# Antibody Fv variants against a MazG domain

## The starting interface

The starting design is an antibody Fv set against helices and adjoining loops of the putative catalytic core domain of a bacterial MazG NTP pyrophosphohydrolase. All structures and binding effects here are computed, not measured.

Target: MTNTEELIAEGLTAFTLMAHNNSRAAGWYSDLETGEALDRNVPEMMALIHSEISEALEAFRKNLKDEKLPERDGVEVELADAMIRIADLAAYLRCDIGAAVIQKMRFNKTREDHKIQNRKQGGKKF

Starting design: VH: QVQLVQSGAEVKKPGASVKVSCKASGYTFTNSWVHWVRQAPGQGLEWMGYIINGYPWTKYNEKFKGKATMTSDTSASTAYMELSSLRSDDTAVYYCARLDPQYLALDYWGQGTTVTVSS VL: DIVMTQSPSTLSASVGDRVTITCKASQSIVFYLAWYQQKPGKAPKLLISDATSLYSGVPSRFSGSGSGTEFTLTISSLQPDDFATYFCQQSALYPLTFGQGTKLEIK

Predicted structure:
């Protein structure tokens, strides 16, 4: 792993742990009325990530600013919200997302290089 | 009252299999997490993996991949761990424990199931 | 794997003593650390989560401190019920790992 890749993997790990800690501290893993532990519905958490992407799409189509952070574009904030939700879920499941991102980027580069060469030689372009 | 009750002690020969059960009561089983932890005689605790009850999602410690298989049955509120191809160094107490997602810690433990593997 | 190293391995103390057990992680786990108590023939019991948060029903003489790589469990005034083995456990990354344990014995 290069120094840059190592820094990225460590940063993603730190980000997921921070996001998850903030979600726990905000009470998203406890019943607000009883204080008892709340086991989250993982498919529901995934659906909420999709909802942030849908809000980013709306902000892009309408060139919206964020209502709560009005100095920022709505797209920027909704993409950040999606990343925070992904990070929270990744930490909840204890995924090694930092390592996984680096491994996947390396894999995709190999495949994309091959596809680019094929497209330049008269193959399909997409 | 949260409770995890495990199946009784097992004595097995090398090469056999064993399936340990962990019956939960006093809380909602589906979506809950069950972790498995082993303790060899006179040794410390070793995390084996977990399952999210009601889903096929499992995470194994690499050391136990191929050795342990974790499943659950939501209709019986019971998690299972099967150990295959038993060896003498699989002799241990096997615990199930519930993860508390607010505290990220194992707050309720089963009583333990002793598995002894001997010739 | 994150290696958790406890010290001391064995500690002799008398009722009323202040006792400190240290746990070191091989890399930063921020504060994703739990402490457990285990008596012979019994399952572990949760004492502390998130390095410092006392679990419900645990006596206030238990406390945890630390962050990053170095953590401490303190018993402010040792009681007869406290003679047991103590384990730390990190939950920052898989595999989840325990320290090797600290046996607290009566002097």
């Amino acid at each position: 792993m290069t120094n840059t890749e190592e820094l990225i993997a460590e940063g993603l790990t730190a980000f997921t742990l921070m996001a998850h800690n903030n979600s726990r501290a905000a009470g998203w893993y406890s019943d607000l009325e009883t204080g008892e532990a709340l086991d989250r519905n993982v498919p529901e958490m995934m659906a909420l990530i999709h909802s942030e992407i849908s809000e980013a799409l709306e902000a892009f189509r309408k060139n919206l600013k964020d209502e709560k952070l009005p100095e920022r574009d709505g797209v920027e904030v909704e993409l950040a919200d999606a990343m925070i939700r992904i990070a929270d879920l990744a930490a909840y499941l204890r995924c090694d997302i930092g390592a996984a991102v680096i491994q996947k980027m390396r894999f995709n580069k190999t495949r994309e290089d091959h596809k680019i060469q094929n497209r330049k030689q008269g193959g399909k372009k997409f | 009252q949260v409770q995890l009750v495990q199946s009784g002690a097992e004595v097995k020969k090398p090469g056999a299999s064993v399936k340990v059960s962990c019956k939960a009561s006093g809380y909602t089983f589906t979506n809950s997490w069950v972790h498995w932890v082993r303790q060899a005689p006179g040794q410390g605790l070793e995390w084996m993996g977990y399952i999210i009850n009601g889903y096929p999602w499992t995470k194994y410690n690499e050391k136990f991949k191929g050795k342990a298989t974790m499943t659950s049955d939501t209709s019986a509120s019971t998690a299972y761990m099967e150990l295959s191809s038993l060896r003498s160094d699989d002799t241990a107490v096997y615990y199930c424990a519930r993860l508390d997602p607010q505290y990220l810690a194992l707050d309720y433990w089963g009583q333990g199931t002793t598995v002894t593997v001997s010739s | 794997d994150i290696v958790m190293t406890q010290s001391p391995s064995t500690l002799s103390a008398s009722v009323g003593d202040r006792v400190t057990i240290t746990c070191k992680a091989s890399q930063s786990i921020v504060f994703y650390l739990a402490w457990y108590q285990q008596k012979p023939g019994k399952a572990p019991k949760l004492l502390i989560s998130d390095a410092t948060s006392l679990y419900s029903g645990v006596p206030s003489r238990f406390s945890g401190s630390g962050s990053g790589t170095e953590f401490t469990l303190t018993i402010s005034s040792l009681q007869p019920d406290d003679f047991a083995t103590y384990f730390c456990q990190q939950s920052a990354l898989y595999p989840l790992t325990f320290g090797q344990g600290t046996k607290l014995e009566i002097k």

Binder residues are marked HC (heavy chain) or LC (light chain), and unmarked residues are the target's. Numbering is sequential along each chain.

The LC loops lie along the helical stretch from Thr13 to Arg24, where LC Asp50 forms a salt bridge with Arg24. CDR-H3 reaches from His20 to the loop around Ala37, while HC Trp33, HC Tyr50 and HC Trp57 gather around Leu93. Each design below edits the template, meaning the best design so far.

## CDR-H3 and the LC loops

Design 1 puts leucine in place of HC Pro101 and aspartate in place of LC Ser91. The predicted outcome is a large decline in binding. In the template, the proline rests against Tyr29, Ala37 and Asp39, and the serine's backbone hydrogen-bonds to Arg94. The variant cannot be placed reliably, so neither edit can be singled out.

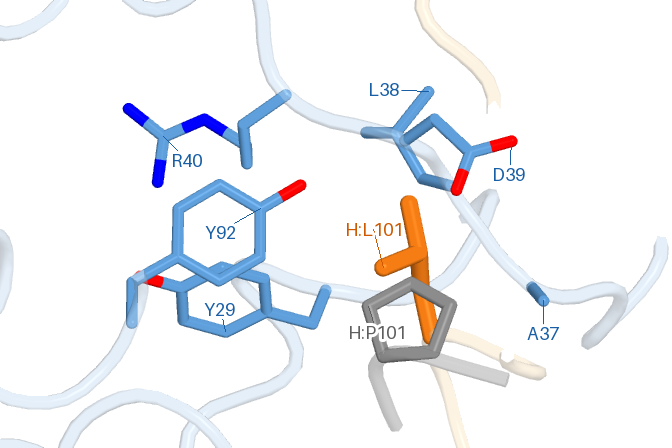
Leucine (orange) in place of HC Pro101 (gray), overlaid on the template's pose near target Tyr29, Ala37 and Asp39 (blue). Each close-up shows one of several predicted models, with close polar atoms joined by dashes; the description keeps to bonds found in a majority of the models.

With leucine in place of HC Asp100 and glutamine in place of LC Tyr32, design 2 falls sharply in predicted affinity. The aspartate only grazes Ala37, but the tyrosine lies against Leu17 and hydrogen-bonds to the backbones of Leu17 and Asn21. Glutamine may lack the reach for this, though no dependable pose confirms it.

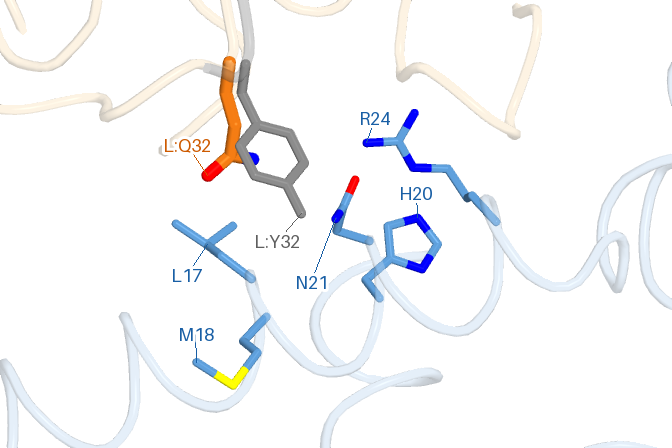
Glutamine in place of LC Tyr32, overlaid on the template's pose near Leu17 and Asn21.

When design 3 puts glutamate in place of HC Leu104 and phenylalanine in place of LC Val30, predicted affinity rises. Leucine simply rests against His20 and Arg24, whereas glutamate keeps the Arg24 contact, hydrogen-bonds to His20 and forms a salt bridge with Arg94. Phenylalanine covers Ala14 and Leu17, where valine hardly reaches Leu17. Both charge pairing and hydrophobic coverage plausibly help, and this design becomes the template.

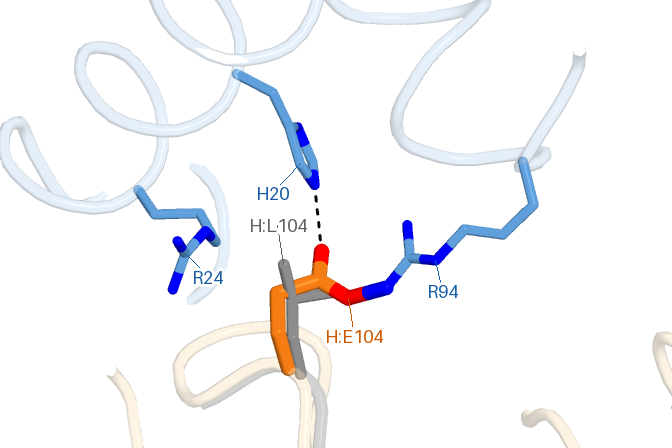
Glutamate in place of HC Leu104, with His20, Arg24 and Arg94.

Introducing isoleucine in place of HC Leu99 and leucine in place of HC Pro101 greatly lowers predicted affinity in design 4. HC Leu99 only brushes Asp39, so the more engaged proline is the likelier loss, but the new arrangement is uncertain.

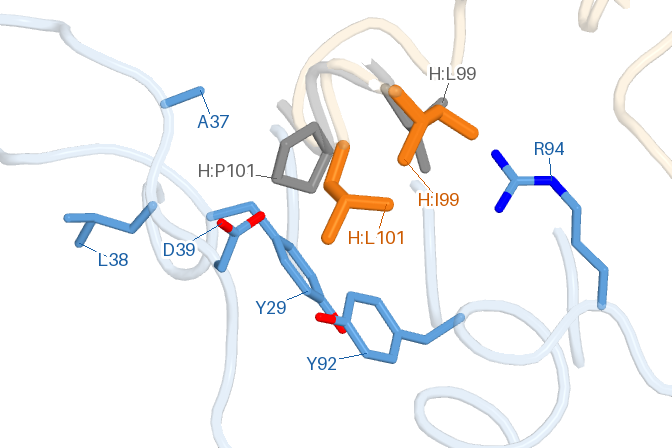
Isoleucine in place of HC Leu99 and leucine in place of HC Pro101, with Tyr29, Ala37 and Asp39.

In design 5, the effect of aspartate in place of HC Gln102 and lysine in place of LC Ala92 is much weaker modelled binding. The glutamine hydrogen-bonds with Arg24 and touches Tyr29 and Ser30, while the alanine meets Leu17. No reliable pose emerges. A shorter side chain might lose a hydrogen bond, and lysine might suit the hydrophobic spot poorly.

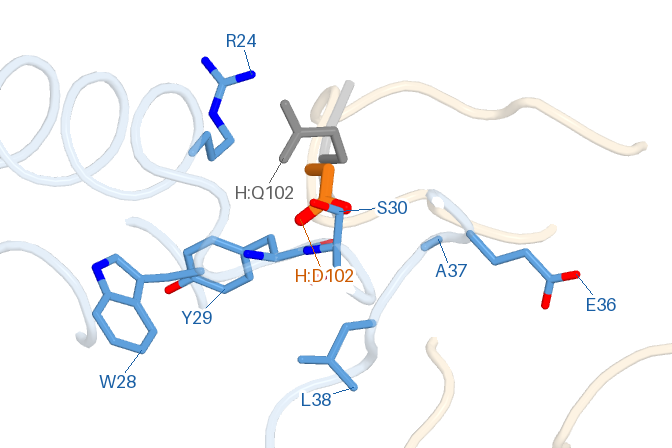
Aspartate in place of HC Gln102, overlaid on the template's pose near Arg24, Tyr29 and Ser30.

Design 6, with isoleucine in place of HC Pro101 and arginine in place of LC Ser91, is predicted to be strongly unfavorable. Its placement is unresolved, but it removes the proline and adds positive charge at a position that bonds to Arg94. Either could hurt.

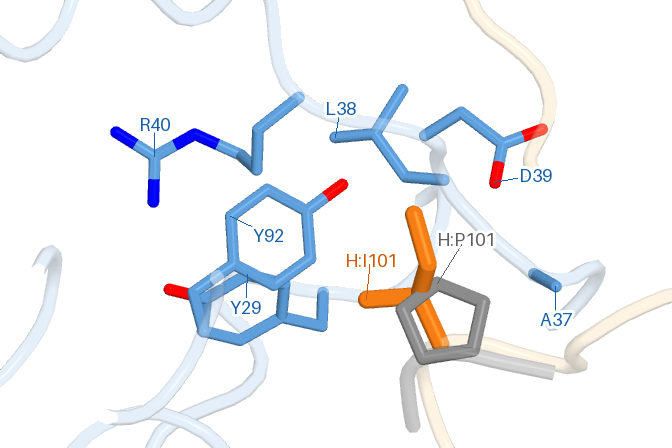
Isoleucine in place of HC Pro101, overlaid on the template's pose near Tyr29, Ala37 and Asp39.

Design 7 puts leucine in place of HC Pro101 and threonine in place of LC Tyr94. The computed outcome is a steep decline in binding. The edits remove both the proline and the ring lying against Arg94, and there is no trustworthy pose to show which matters more.

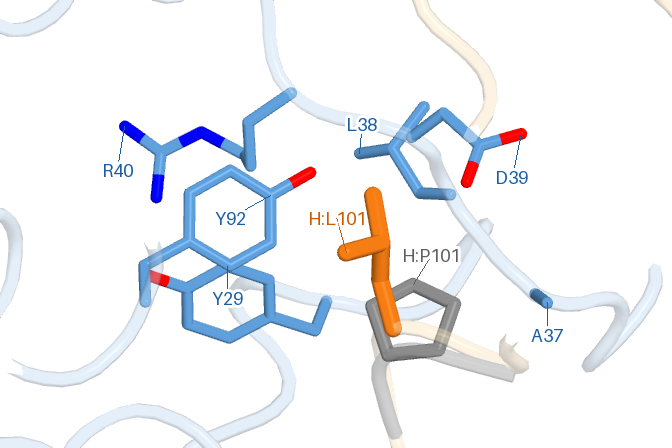
Leucine in place of HC Pro101, overlaid on the template's pose near Tyr29, Ala37 and Asp39.

With arginine in place of LC Tyr32 and tyrosine in place of LC Asp50, design 8 drops far in predicted affinity. Its contacts cannot be assigned with confidence. Arg24 loses an acidic partner and may be repelled by the new arginine, which also replaces a ring fitted against the helix.

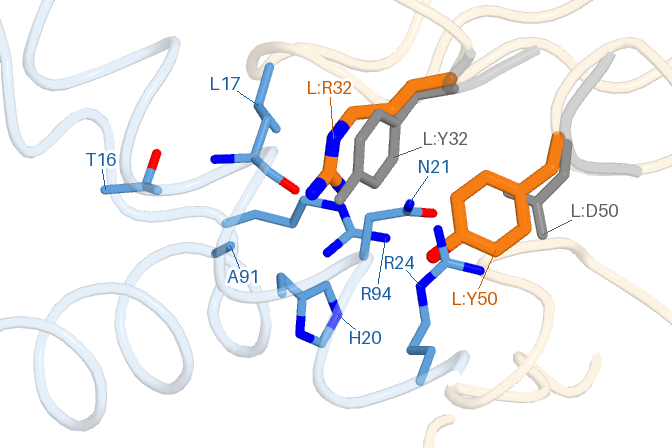
Arginine in place of LC Tyr32 and tyrosine in place of LC Asp50, overlaid on the template's pose near Leu17, Asn21 and Arg24.

## Around target Arg94

When design 9 puts glutamate in place of LC Asp50 and alanine in place of LC Ser91, predicted affinity falls. The salt bridge with Arg24 and the backbone hydrogen bond to Arg94 both survive, so the contacts do not explain the decline.

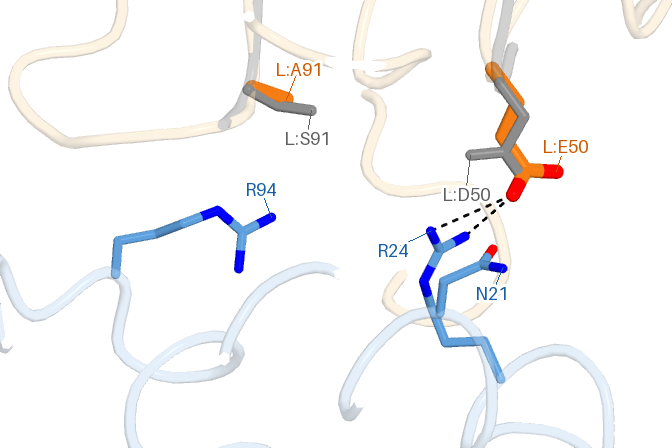
Glutamate in place of LC Asp50 and alanine in place of LC Ser91, with Asn21, Arg24 and Arg94.

Introducing alanine in place of LC Tyr94 increases predicted affinity in design 10. The ring's contact with Arg94 gives way to a hydrogen bond between the two backbones, and LC Leu96 now meets Arg94, although HC Gln102 loses touch with Tyr29. The smaller side chain probably lets CDR-L3 settle closer. This design becomes the template.

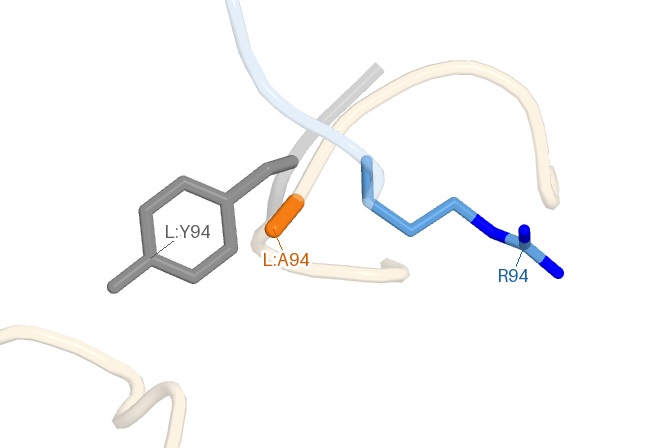
Alanine in place of LC Tyr94, with target Arg94.

In design 11, the effect of glutamine in place of HC Trp33 and phenylalanine in place of LC Leu96 is little change in modelled binding. Tryptophan hydrogen-bonds to Tyr92 and lies against it and Leu93, whereas glutamine only skims Asp39 and Tyr92. HC Trp57 gains contact with Leu93 and Cys95, perhaps compensating. Phenylalanine keeps the Arg94 contact, but LC Ala94 loses its backbone bond. The template stays.

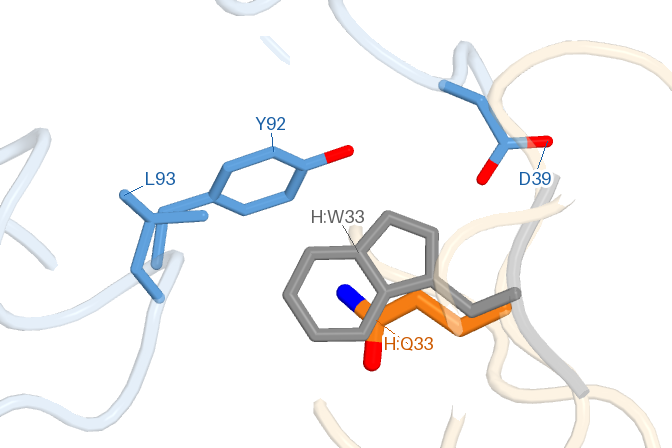
Glutamine in place of HC Trp33, with Asp39, Tyr92 and Leu93.

Design 12, with glutamine in place of HC Trp33 and asparagine in place of HC Asp100, is predicted to be favorable and becomes the template. Glutamine again makes only slight contact, and HC Trp57 again picks up Leu93 and Cys95. LC Ser91 and LC Ala94 lose their bonds to Arg94, and asparagine, like aspartate, just grazes Ala37, so the contacts explain little. Removing a negative charge near the Asp39 loop may help, but neither edit is tested alone.

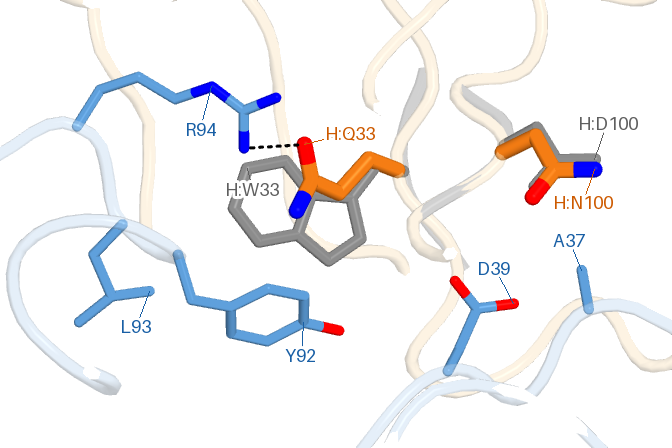
Glutamine in place of HC Trp33 and asparagine in place of HC Asp100, with Ala37, Asp39 and Tyr92.

## The HC loops along target Ala37 to Pro43

Design 13 puts tyrosine in place of HC Pro101. The predicted outcome is a large decline in binding. Tyrosine keeps Ala37, reaches Arg24, Arg40 and Tyr92, and hydrogen-bonds to Arg40, while HC Gln33 gains a bond to the Tyr92 backbone. However, the proline's contacts with Tyr29 and Asp39 are gone. Proline's compactness or rigidity seems to matter more than added contacts, which also fits the leucine and isoleucine designs.

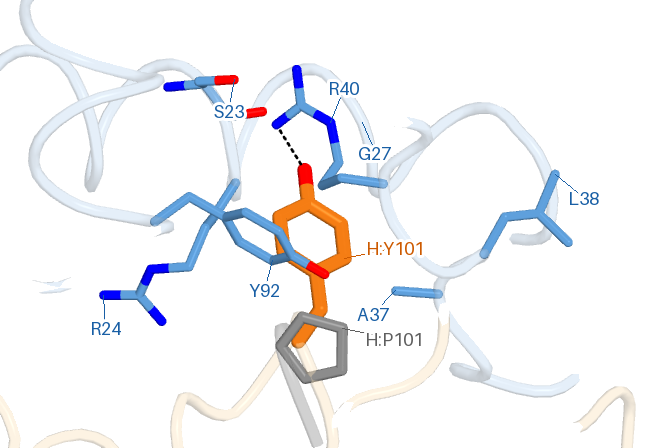
Tyrosine in place of HC Pro101, with Arg24, Ala37, Arg40 and Tyr92.

With lysine in place of HC Asn31, design 14 holds about steady in predicted affinity. Contact shifts from Arg40 to Asn41, apparently an even trade, and the edit is not kept.

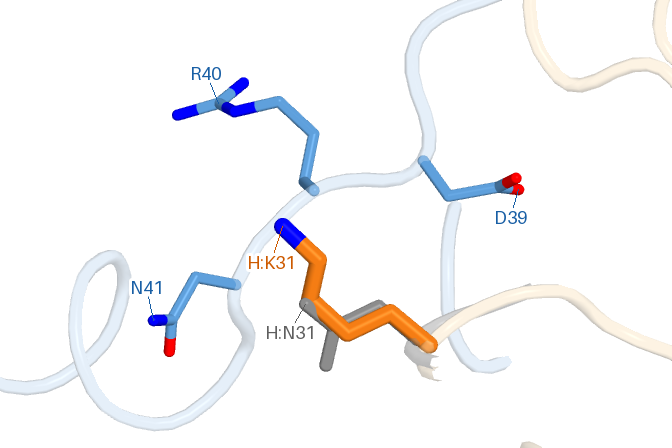
Lysine in place of HC Asn31, with Asp39, Arg40 and Asn41.

When design 15 puts arginine in place of HC Ser32, predicted affinity falls. Serine scarcely meets Asp39, while arginine forms a salt bridge with it. HC Gln33 and HC Lys59 gain bonds to the backbones of Tyr92 and Arg94 respectively, but LC Leu93 loses contact with Asp96. These changes do not readily account for the decline.

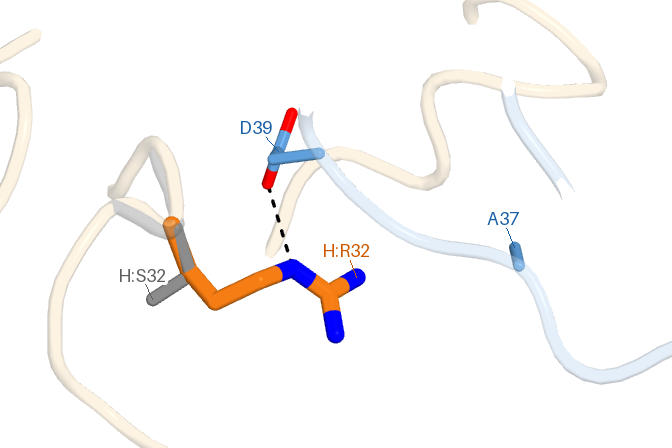
Arginine in place of HC Ser32, with Ala37 and Asp39.

Introducing histidine in place of HC Tyr55 leaves predicted affinity essentially unchanged in design 16. Both rings rest on Pro43, suggesting that either flat surface serves. The template keeps tyrosine.

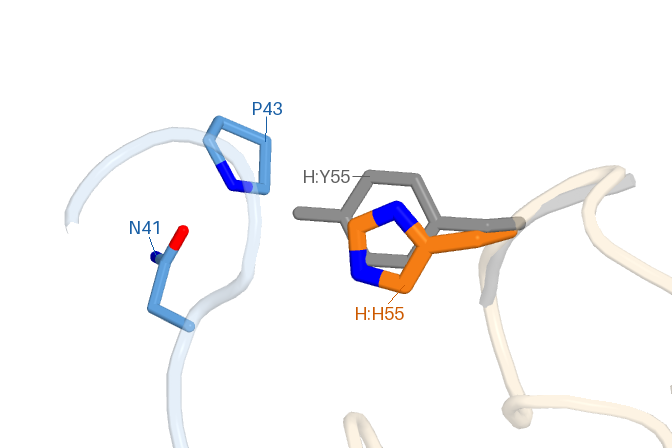
Histidine in place of HC Tyr55, with Asn41 and Pro43.

In design 17, the effect of arginine in place of HC Ser32 and isoleucine in place of HC Tyr103 is weaker modelled binding. The Asp39 salt bridge and the bond from HC Gln33 to Tyr92 reappear, and HC Gln102 reaches Ala37. Isoleucine, like tyrosine, only brushes Arg24. As in design 15, accommodating arginine may cost more than its salt bridge returns.

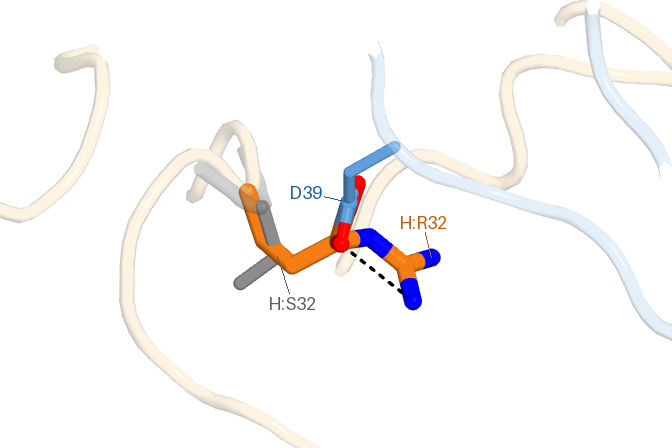
Arginine in place of HC Ser32, with Asp39.

## The whole interface

Design 12 is the best overall and is predicted to bind far better than the start. It carries HC Gln33, HC Asn100, HC Glu104, LC Phe30 and LC Ala94.

Final design: VH: QVQLVQSGAEVKKPGASVKVSCKASGYTFTNSQVHWVRQAPGQGLEWMGYIINGYPWTKYNEKFKGKATMTSDTSASTAYMELSSLRSDDTAVYYCARLNPQYEALDYWGQGTTVTVSS VL: DIVMTQSPSTLSASVGDRVTITCKASQSIFFYLAWYQQKPGKAPKLLISDATSLYSGVPSRFSGSGSGTEFTLTISSLQPDDFATYFCQQSALAPLTFGQGTKLEIK

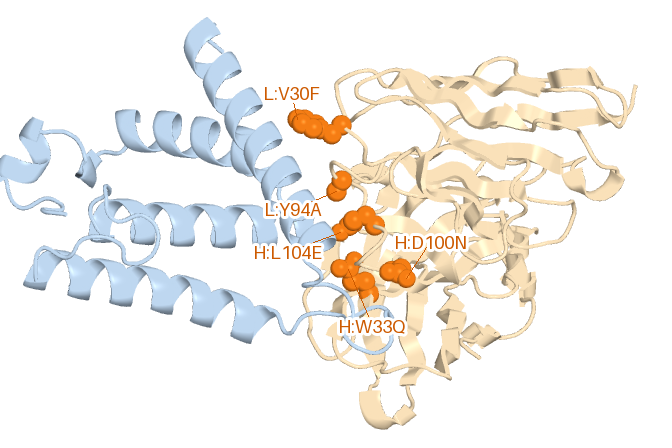
The final complex, with the target pale blue, the binder pale orange and side chains that differ from the start as orange spheres.

The predictions favor acids facing the target's basic patch: HC Glu104 for His20 and Arg94, and LC Asp50 for Arg24. Around Leu17, they favor aromatic LC Phe30 and LC Tyr32 beside small LC Ala92, with polar HC Gln102 bonding to Arg24 farther along the helix. These preferences rest on paired edits. Single edits support proline at HC 101 and a small side chain at LC 94, and allow tyrosine or histidine at HC 55. HC Tyr50, HC Trp57 and LC Leu96 supply aromatic and hydrophobic contacts from Leu93 to Cys95.

The predictions argue against larger residues at HC 101, arginine at HC 32 and, less certainly, new charges at LC 32, LC 91 or LC 92. An extra salt bridge or hydrogen bond does not by itself ensure better predicted binding.